Engineer: What is the target?

Analyst: It is TonB from Prevotellaceae, possibly just one domain of this energy transducer, which powers transport across the bacterial outer membrane. The site spans helices, their neighboring loops and a short stretch of strand.

Engineer: The target sequence is: MRTITTTSSQGKSLDEVEVISKDAIAPKFMGNQDFGAFLMWIGNHLEYPSGHENEDARVVVAFTISNEGTITDIQILQEPSNPQFGQQVVKLLKQCPRWAPGRLASGKPTDIRYTLPIRFSKTRK

The starting antibody Fv is: VH: EVQLVESGGGLVQPGGSLRLSCAASGYTVTLYNMHWVRQAPGKGLEWVGYNYAVFGIINYNEKFKGRFTISSDKSKNTAYLQMNSLRAEDTAVYYCSRKKGLEGLVYWGQGTLVTVSS VL: DIQMTQSPSSLSASVGDRVTITCRASQAYSNHVAWYQQKPGKAPKLLIYSASTLHTGVPSRFSGSGSGTDFTLTISSLQPEDFATYYCQENSNFPLTFGQGTKVEIK

Analyst: Numbering runs sequentially along each chain. HC and LC mark the antibody's heavy and light chains, and residues without either label belong to the target. The complexes are modeled, so every structure and binding outcome here is a prediction, not a measurement.

Engineer: What happens with HC L31→N, LC Y29→T and LC S92→L together?

Analyst: Predicted binding is much weaker. Originally, HC L31 in CDR-H1 touches E53, LC Y29 in CDR-L1 lies against M30, G31, R98 and W99, and the backbone of LC S92 in CDR-L3 hydrogen-bonds to W41 and H45. The variant has no reliable placement, and no single mutation can be blamed.

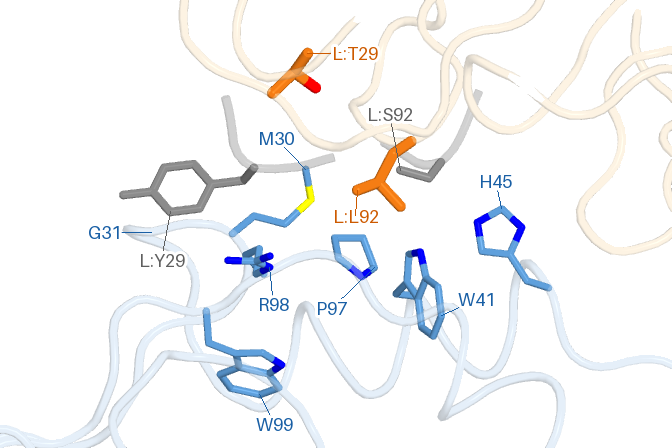
LC S92→L and LC Y29→T overlaid on the earlier pose near M30, W41, H45 and R98, with old side chains gray, new ones orange and target residues blue. Only one of the repeated predictions is pictured each time, with dashes for its possible hydrogen bonds; the discussion ignores those that don't recur across predictions.

Engineer: How about HC Y50→F, HC K99→R and LC Y29→I?

Analyst: This variant is also predicted to bind far more weakly, with an uncertain pose. HC Y50 in CDR-H2 hydrogen-bonds to N44, which phenylalanine's side chain cannot do. HC K99 in CDR-H3 bonds to H45, and arginine changes that geometry. With the LC ring gone too, the causes are entangled.

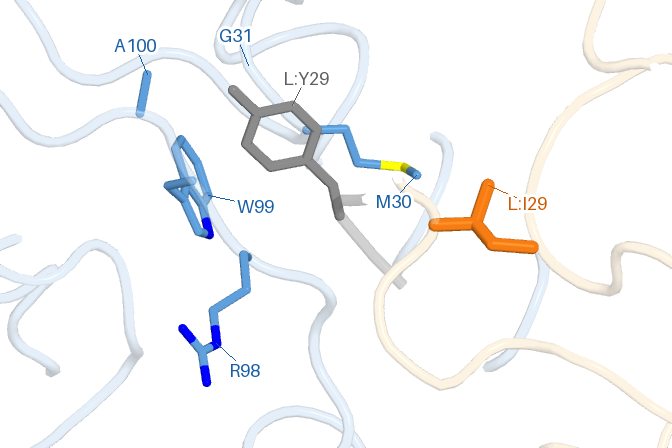
LC Y29→I overlaid on the earlier pose beside M30, G31, R98 and W99.

Engineer: And HC Y52→V alone?

Analyst: Predicted binding weakens sharply. This CDR-H2 tyrosine rests against N44 and hydrogen-bonds to the L46 backbone. Valine lacks both the reach and the hydroxyl, which may be why no dependable complex emerges.

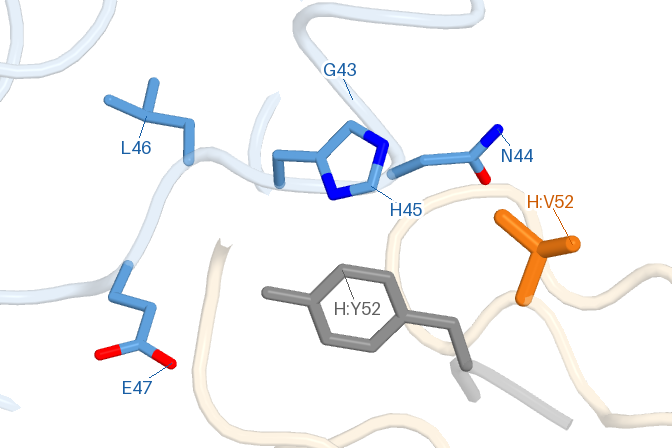
HC Y52→V near N44, H45 and L46.

Engineer: What does LC Y29→L do by itself?

Analyst: It gives much weaker predicted binding and no settled pose. Besides covering the M30 and R98 patch, LC Y29 forms a backbone-to-backbone hydrogen bond with R98. Leucine could make that bond in principle, so the flat ring may help hold the loop in place.

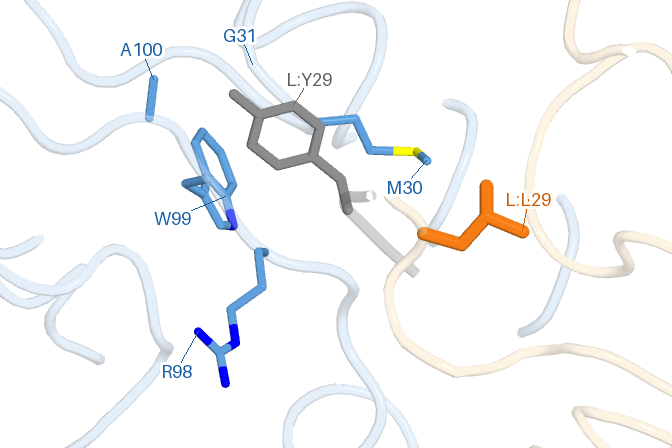
LC Y29→L overlaid on the earlier pose near M30, G31 and R98.

Engineer: What about reversing a charge with HC K99→E?

Analyst: The prediction is far weaker binding, with the placement unresolved. Lysine can donate a hydrogen bond to H45, whereas charged glutamate only accepts. It may also be repelled by nearby E47.

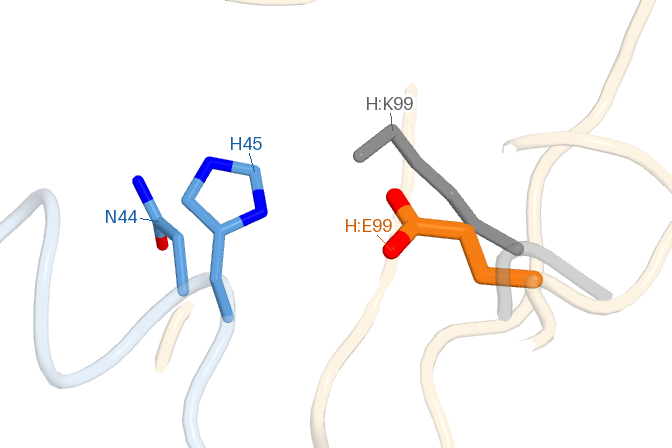
HC K99→E overlaid on the earlier pose beside N44 and H45.

Engineer: How does LC Y29→M fare?

Analyst: Once more, predicted binding is much weaker, and the model cannot place the antibody with confidence. Methionine is hydrophobic and flexible, but apparently cannot replace tyrosine's broad face against M30, G31 and R98.

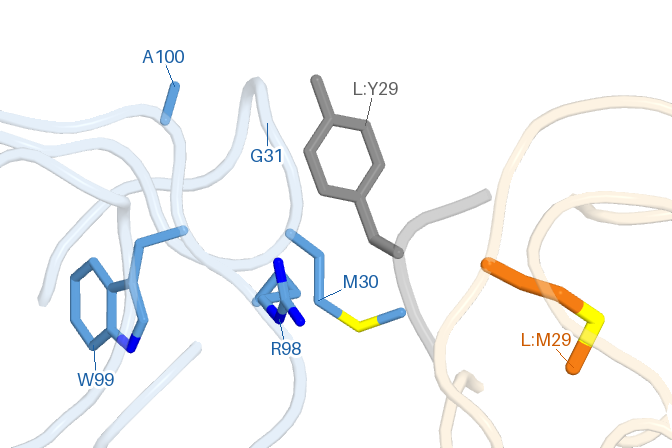
LC Y29→M overlaid on the earlier pose near M30, R98 and W99.

Engineer: Take HC K99→N, HC K100→R and HC G101→L, all in CDR-H3.

Analyst: Together they greatly weaken predicted binding and leave the pose in doubt. HC K100 only grazes E47, but the HC G101 backbone hydrogen-bonds to it. Leucine might crowd that approach, or asparagine might fall short of H45; the variant cannot separate these possibilities.

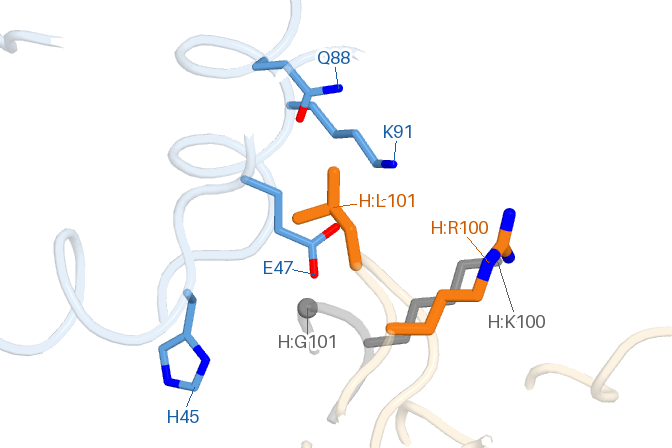
HC G101→L and HC K100→R overlaid on the earlier pose near H45, E47 and K91.

Engineer: And LC Y29→R?

Analyst: Binding is predicted to be far weaker, with no trustworthy arrangement. Arginine has a flat end, but it brings positive charge toward R98, plausibly a poor trade for an aromatic ring. The starting design is still the current lead.

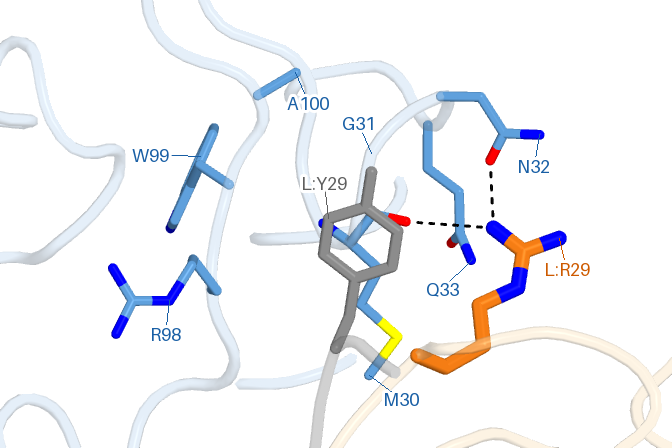
LC Y29→R near M30, Q33 and R98.

Engineer: What comes of HC Y32→R, HC A53→P and LC H32→N?

Analyst: Predicted binding is stronger, and this becomes the current lead. In CDR-H1, HC Y32 only brushes E47 and E53, whereas arginine forms salt bridges with them and hydrogen-bonds to the Y48 backbone. HC position 53 in CDR-H2 makes no lasting contact either way. In CDR-L1, LC N32 keeps histidine's bond to the Q95 backbone but packs less.

Elsewhere, HC L102 reaches L92 and LC S50 bonds to Q95, while HC N33 and LC N93 lose bonds to N44 and Q33, respectively. Charge pairing is an attractive explanation, but no mutation is isolated.

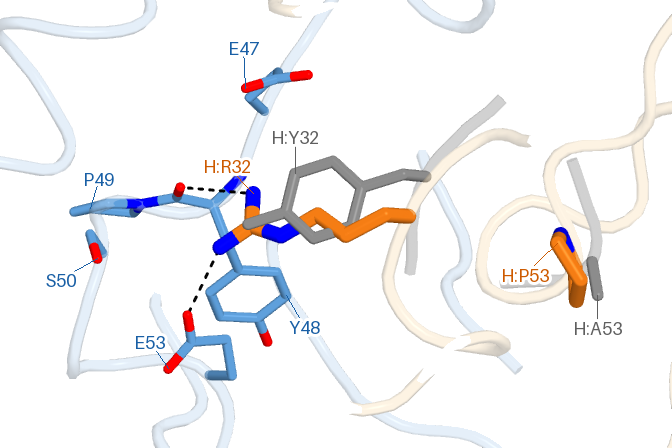
HC Y32→R and HC A53→P with E47, Y48 and E53.

Engineer: On that lead, what does HC Y50→Q do?

Analyst: It strengthens predicted binding and is carried forward. Both tyrosine and glutamine hydrogen-bond to N44, so the contacts don't explain the gain. A smaller, flexible polar side chain may simply fit more comfortably.

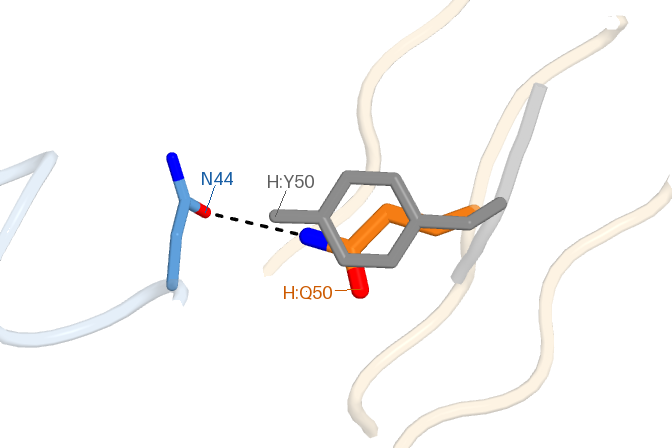
HC Y50→Q beside N44.

Engineer: And adding HC L31→Y?

Analyst: Stronger binding is predicted, so it joins the current lead. Leucine touches only E53. Tyrosine keeps that contact, extends to Y48 and K122, and hydrogen-bonds to the E53 backbone, while HC Y52 now leans on L46 as well. A large ring with a polar tip seems to suit this mixed aromatic and charged surface.

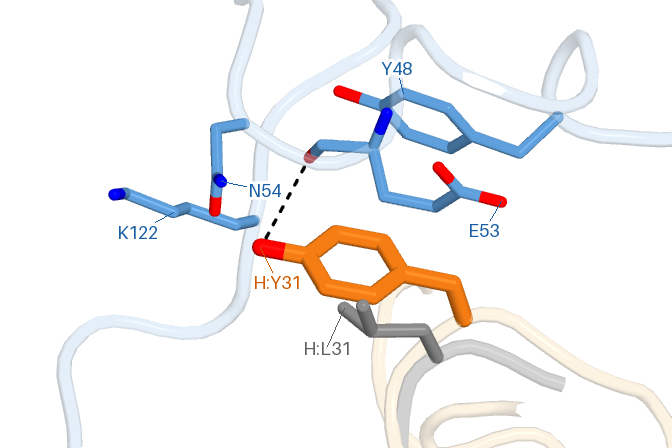
HC L31→Y among Y48, E53, N54 and K122.

Engineer: What about HC Y52→F, HC L102→Y and LC Y29→F?

Analyst: Predicted binding is much weaker than for the current lead, and the pose becomes unreliable. The phenylalanines keep the rings but lose the hydroxyls, including the likely partner of the L46 backbone. HC L102 in CDR-H3 nestles among W41, H45, L92 and Q95, where tyrosine may be too large. Any of these could contribute.

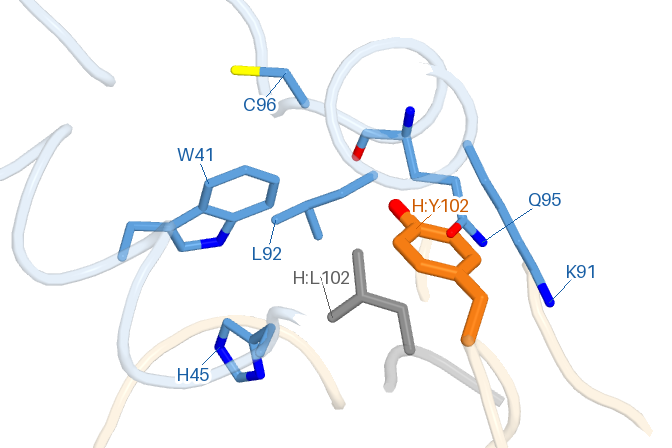
HC L102→Y overlaid on the earlier pose near W41, H45, L92 and Q95.

Engineer: Consider HC Y52→E, HC P53→K and LC S30→I.

Analyst: The result is far weaker predicted binding, in a shifted pose. HC E52 gives up N44 and L46 and just skims K125. HC K53 finds no stable partner, where proline lightly touches T123. In CDR-L1, LC I30 trades serine's P97 contact for a glancing one with M30.

LC Y29 gains W99 and LC N31 bonds to the C96 backbone, but HC Y31 loses E53 and K122. This fits an anchoring role for HC Y52, though the other mutations may share responsibility.

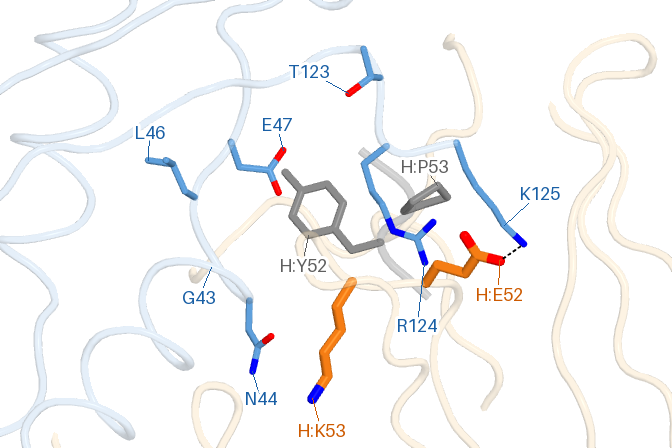
HC Y52→E and HC P53→K with N44, L46, T123 and K125.

Engineer: How does LC Y29→S compare with the current lead?

Analyst: It is predicted to bind more weakly. Serine keeps no persistent contact, losing M30, G31 and the backbone bond to R98, so a hydroxyl alone seems insufficient. The drop is milder than for earlier replacements here, but those involve a different lead, so they are not directly comparable.

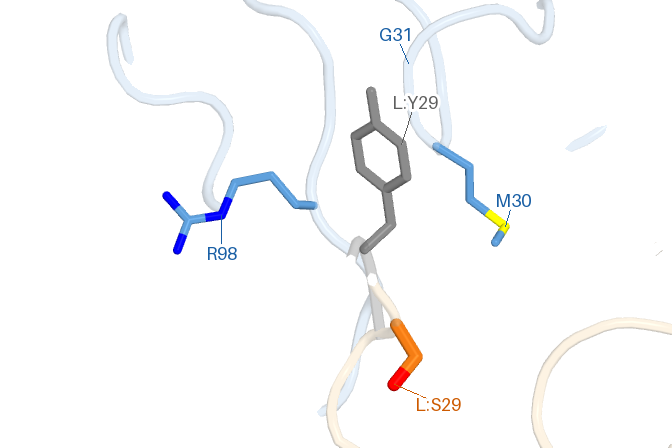
LC Y29→S near M30, G31 and R98.

Engineer: And LC N32→E?

Analyst: Predicted binding weakens. Glutamate abandons the Q95 backbone to touch W41 and hydrogen-bond with W41 and H45. Other bonds to N44 and H45 appear, but HC Y31 loses K122, HC Y52 loses its packing against N44, and HC L102 loses W41. The new bonds apparently do not repay the disturbed packing.

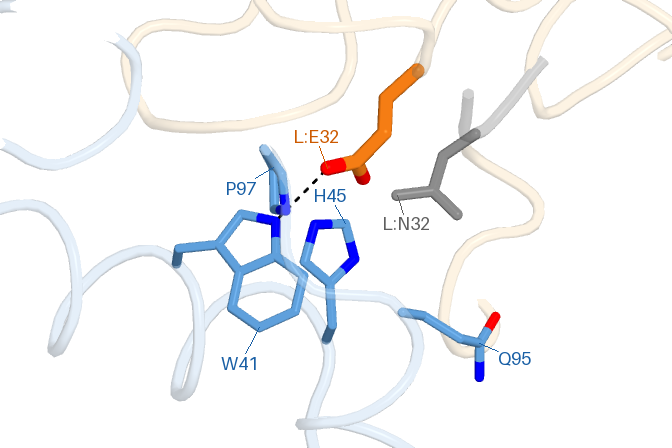
LC N32→E with W41, H45, Q95 and P97.

Engineer: What happens with HC I57→E, HC L102→I and LC N93→Y?

Analyst: Much weaker binding is predicted, without a well-defined complex. HC I57 in CDR-H2 sits against G43, and LC N93 in CDR-L3 against M30. The mutations put charge at the first contact and bulk at the second, while isoleucine branches closer to the backbone than HC L102. Their separate effects are unknown.

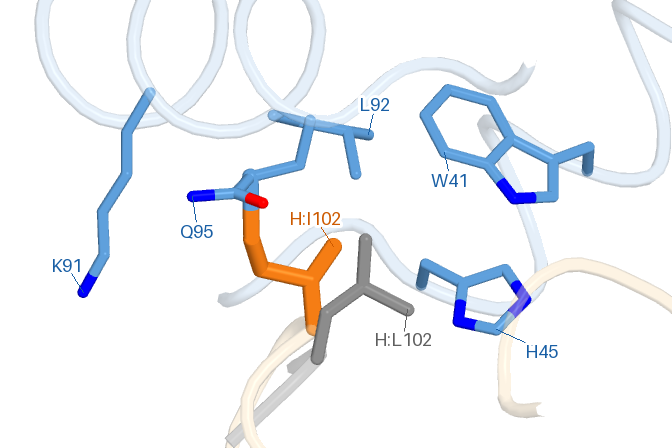
HC L102→I near W41, H45, L92 and Q95.

Engineer: And HC L102→Y on its own?

Analyst: That alone makes predicted binding far weaker. Tyrosine keeps L92 and Q95, adds K91 and bonds to the Q88 backbone, but leaves W41 and H45. LC N32 and LC S50 lose their bonds to Q95, and HC R32 stops packing against Y48. The ring probably cannot fit leucine's niche without unsettling both chains.

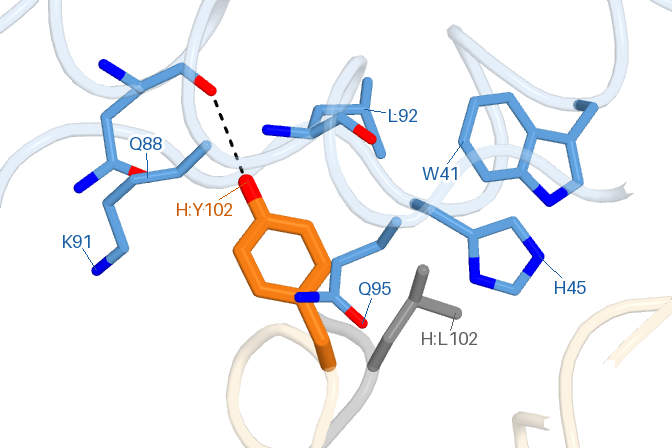
HC L102→Y with W41, H45, Q88, K91 and Q95.

Engineer: Which design is best overall?

Analyst: The one carrying HC L31→Y, HC Y32→R, HC Y50→Q, HC A53→P and LC H32→N. Its modeled interface is confident, and its predicted binding is much stronger than the starting design's.

Its sequence is: VH: EVQLVESGGGLVQPGGSLRLSCAASGYTVTYRNMHWVRQAPGKGLEWVGQNYPVFGIINYNEKFKGRFTISSDKSKNTAYLQMNSLRAEDTAVYYCSRKKGLEGLVYWGQGTLVTVSS VL: DIQMTQSPSSLSASVGDRVTITCRASQAYSNNVAWYQQKPGKAPKLLIYSASTLHTGVPSRFSGSGSGTDFTLTISSLQPEDFATYYCQENSNFPLTFGQGTKVEIK

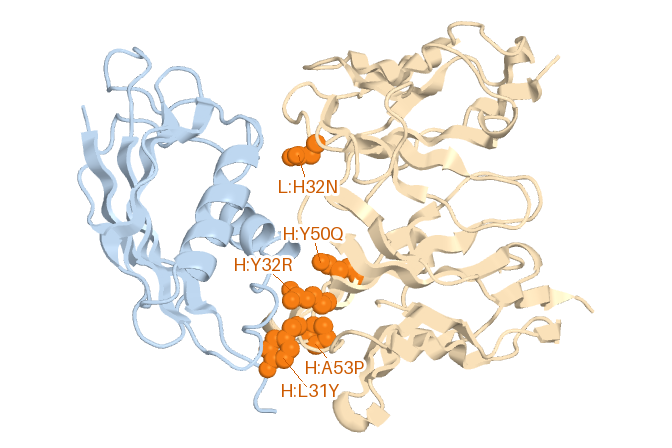
The whole final complex, with the target pale blue, the antibody pale orange and side chains that differ from the start as orange spheres.

Engineer: So what does this target want from a binder?

Analyst: The predictions favor tyrosines at LC 29 against M30, G31 and R98, at HC 52 against N44 and L46, and at HC 31 against Y48, E53 and K122. They favor leucine at HC 102 beside W41 and H45, lysine at HC 99 for H45, and glutamine at HC 50 for N44. Arginine at HC 32 complements E47 and E53, and asparagine at LC 32 meets the Q95 backbone, although these are supported mainly as part of a combined change. Backbone bonds from HC G101 and LC S92 also persist in the final model.

The predictions argue against nonaromatic replacements for LC Y29 or HC Y52, glutamate at HC 99 or LC 32, and a bulky ring at HC 102. Extra hydrogen bonds are not favored when they come at the cost of existing packing.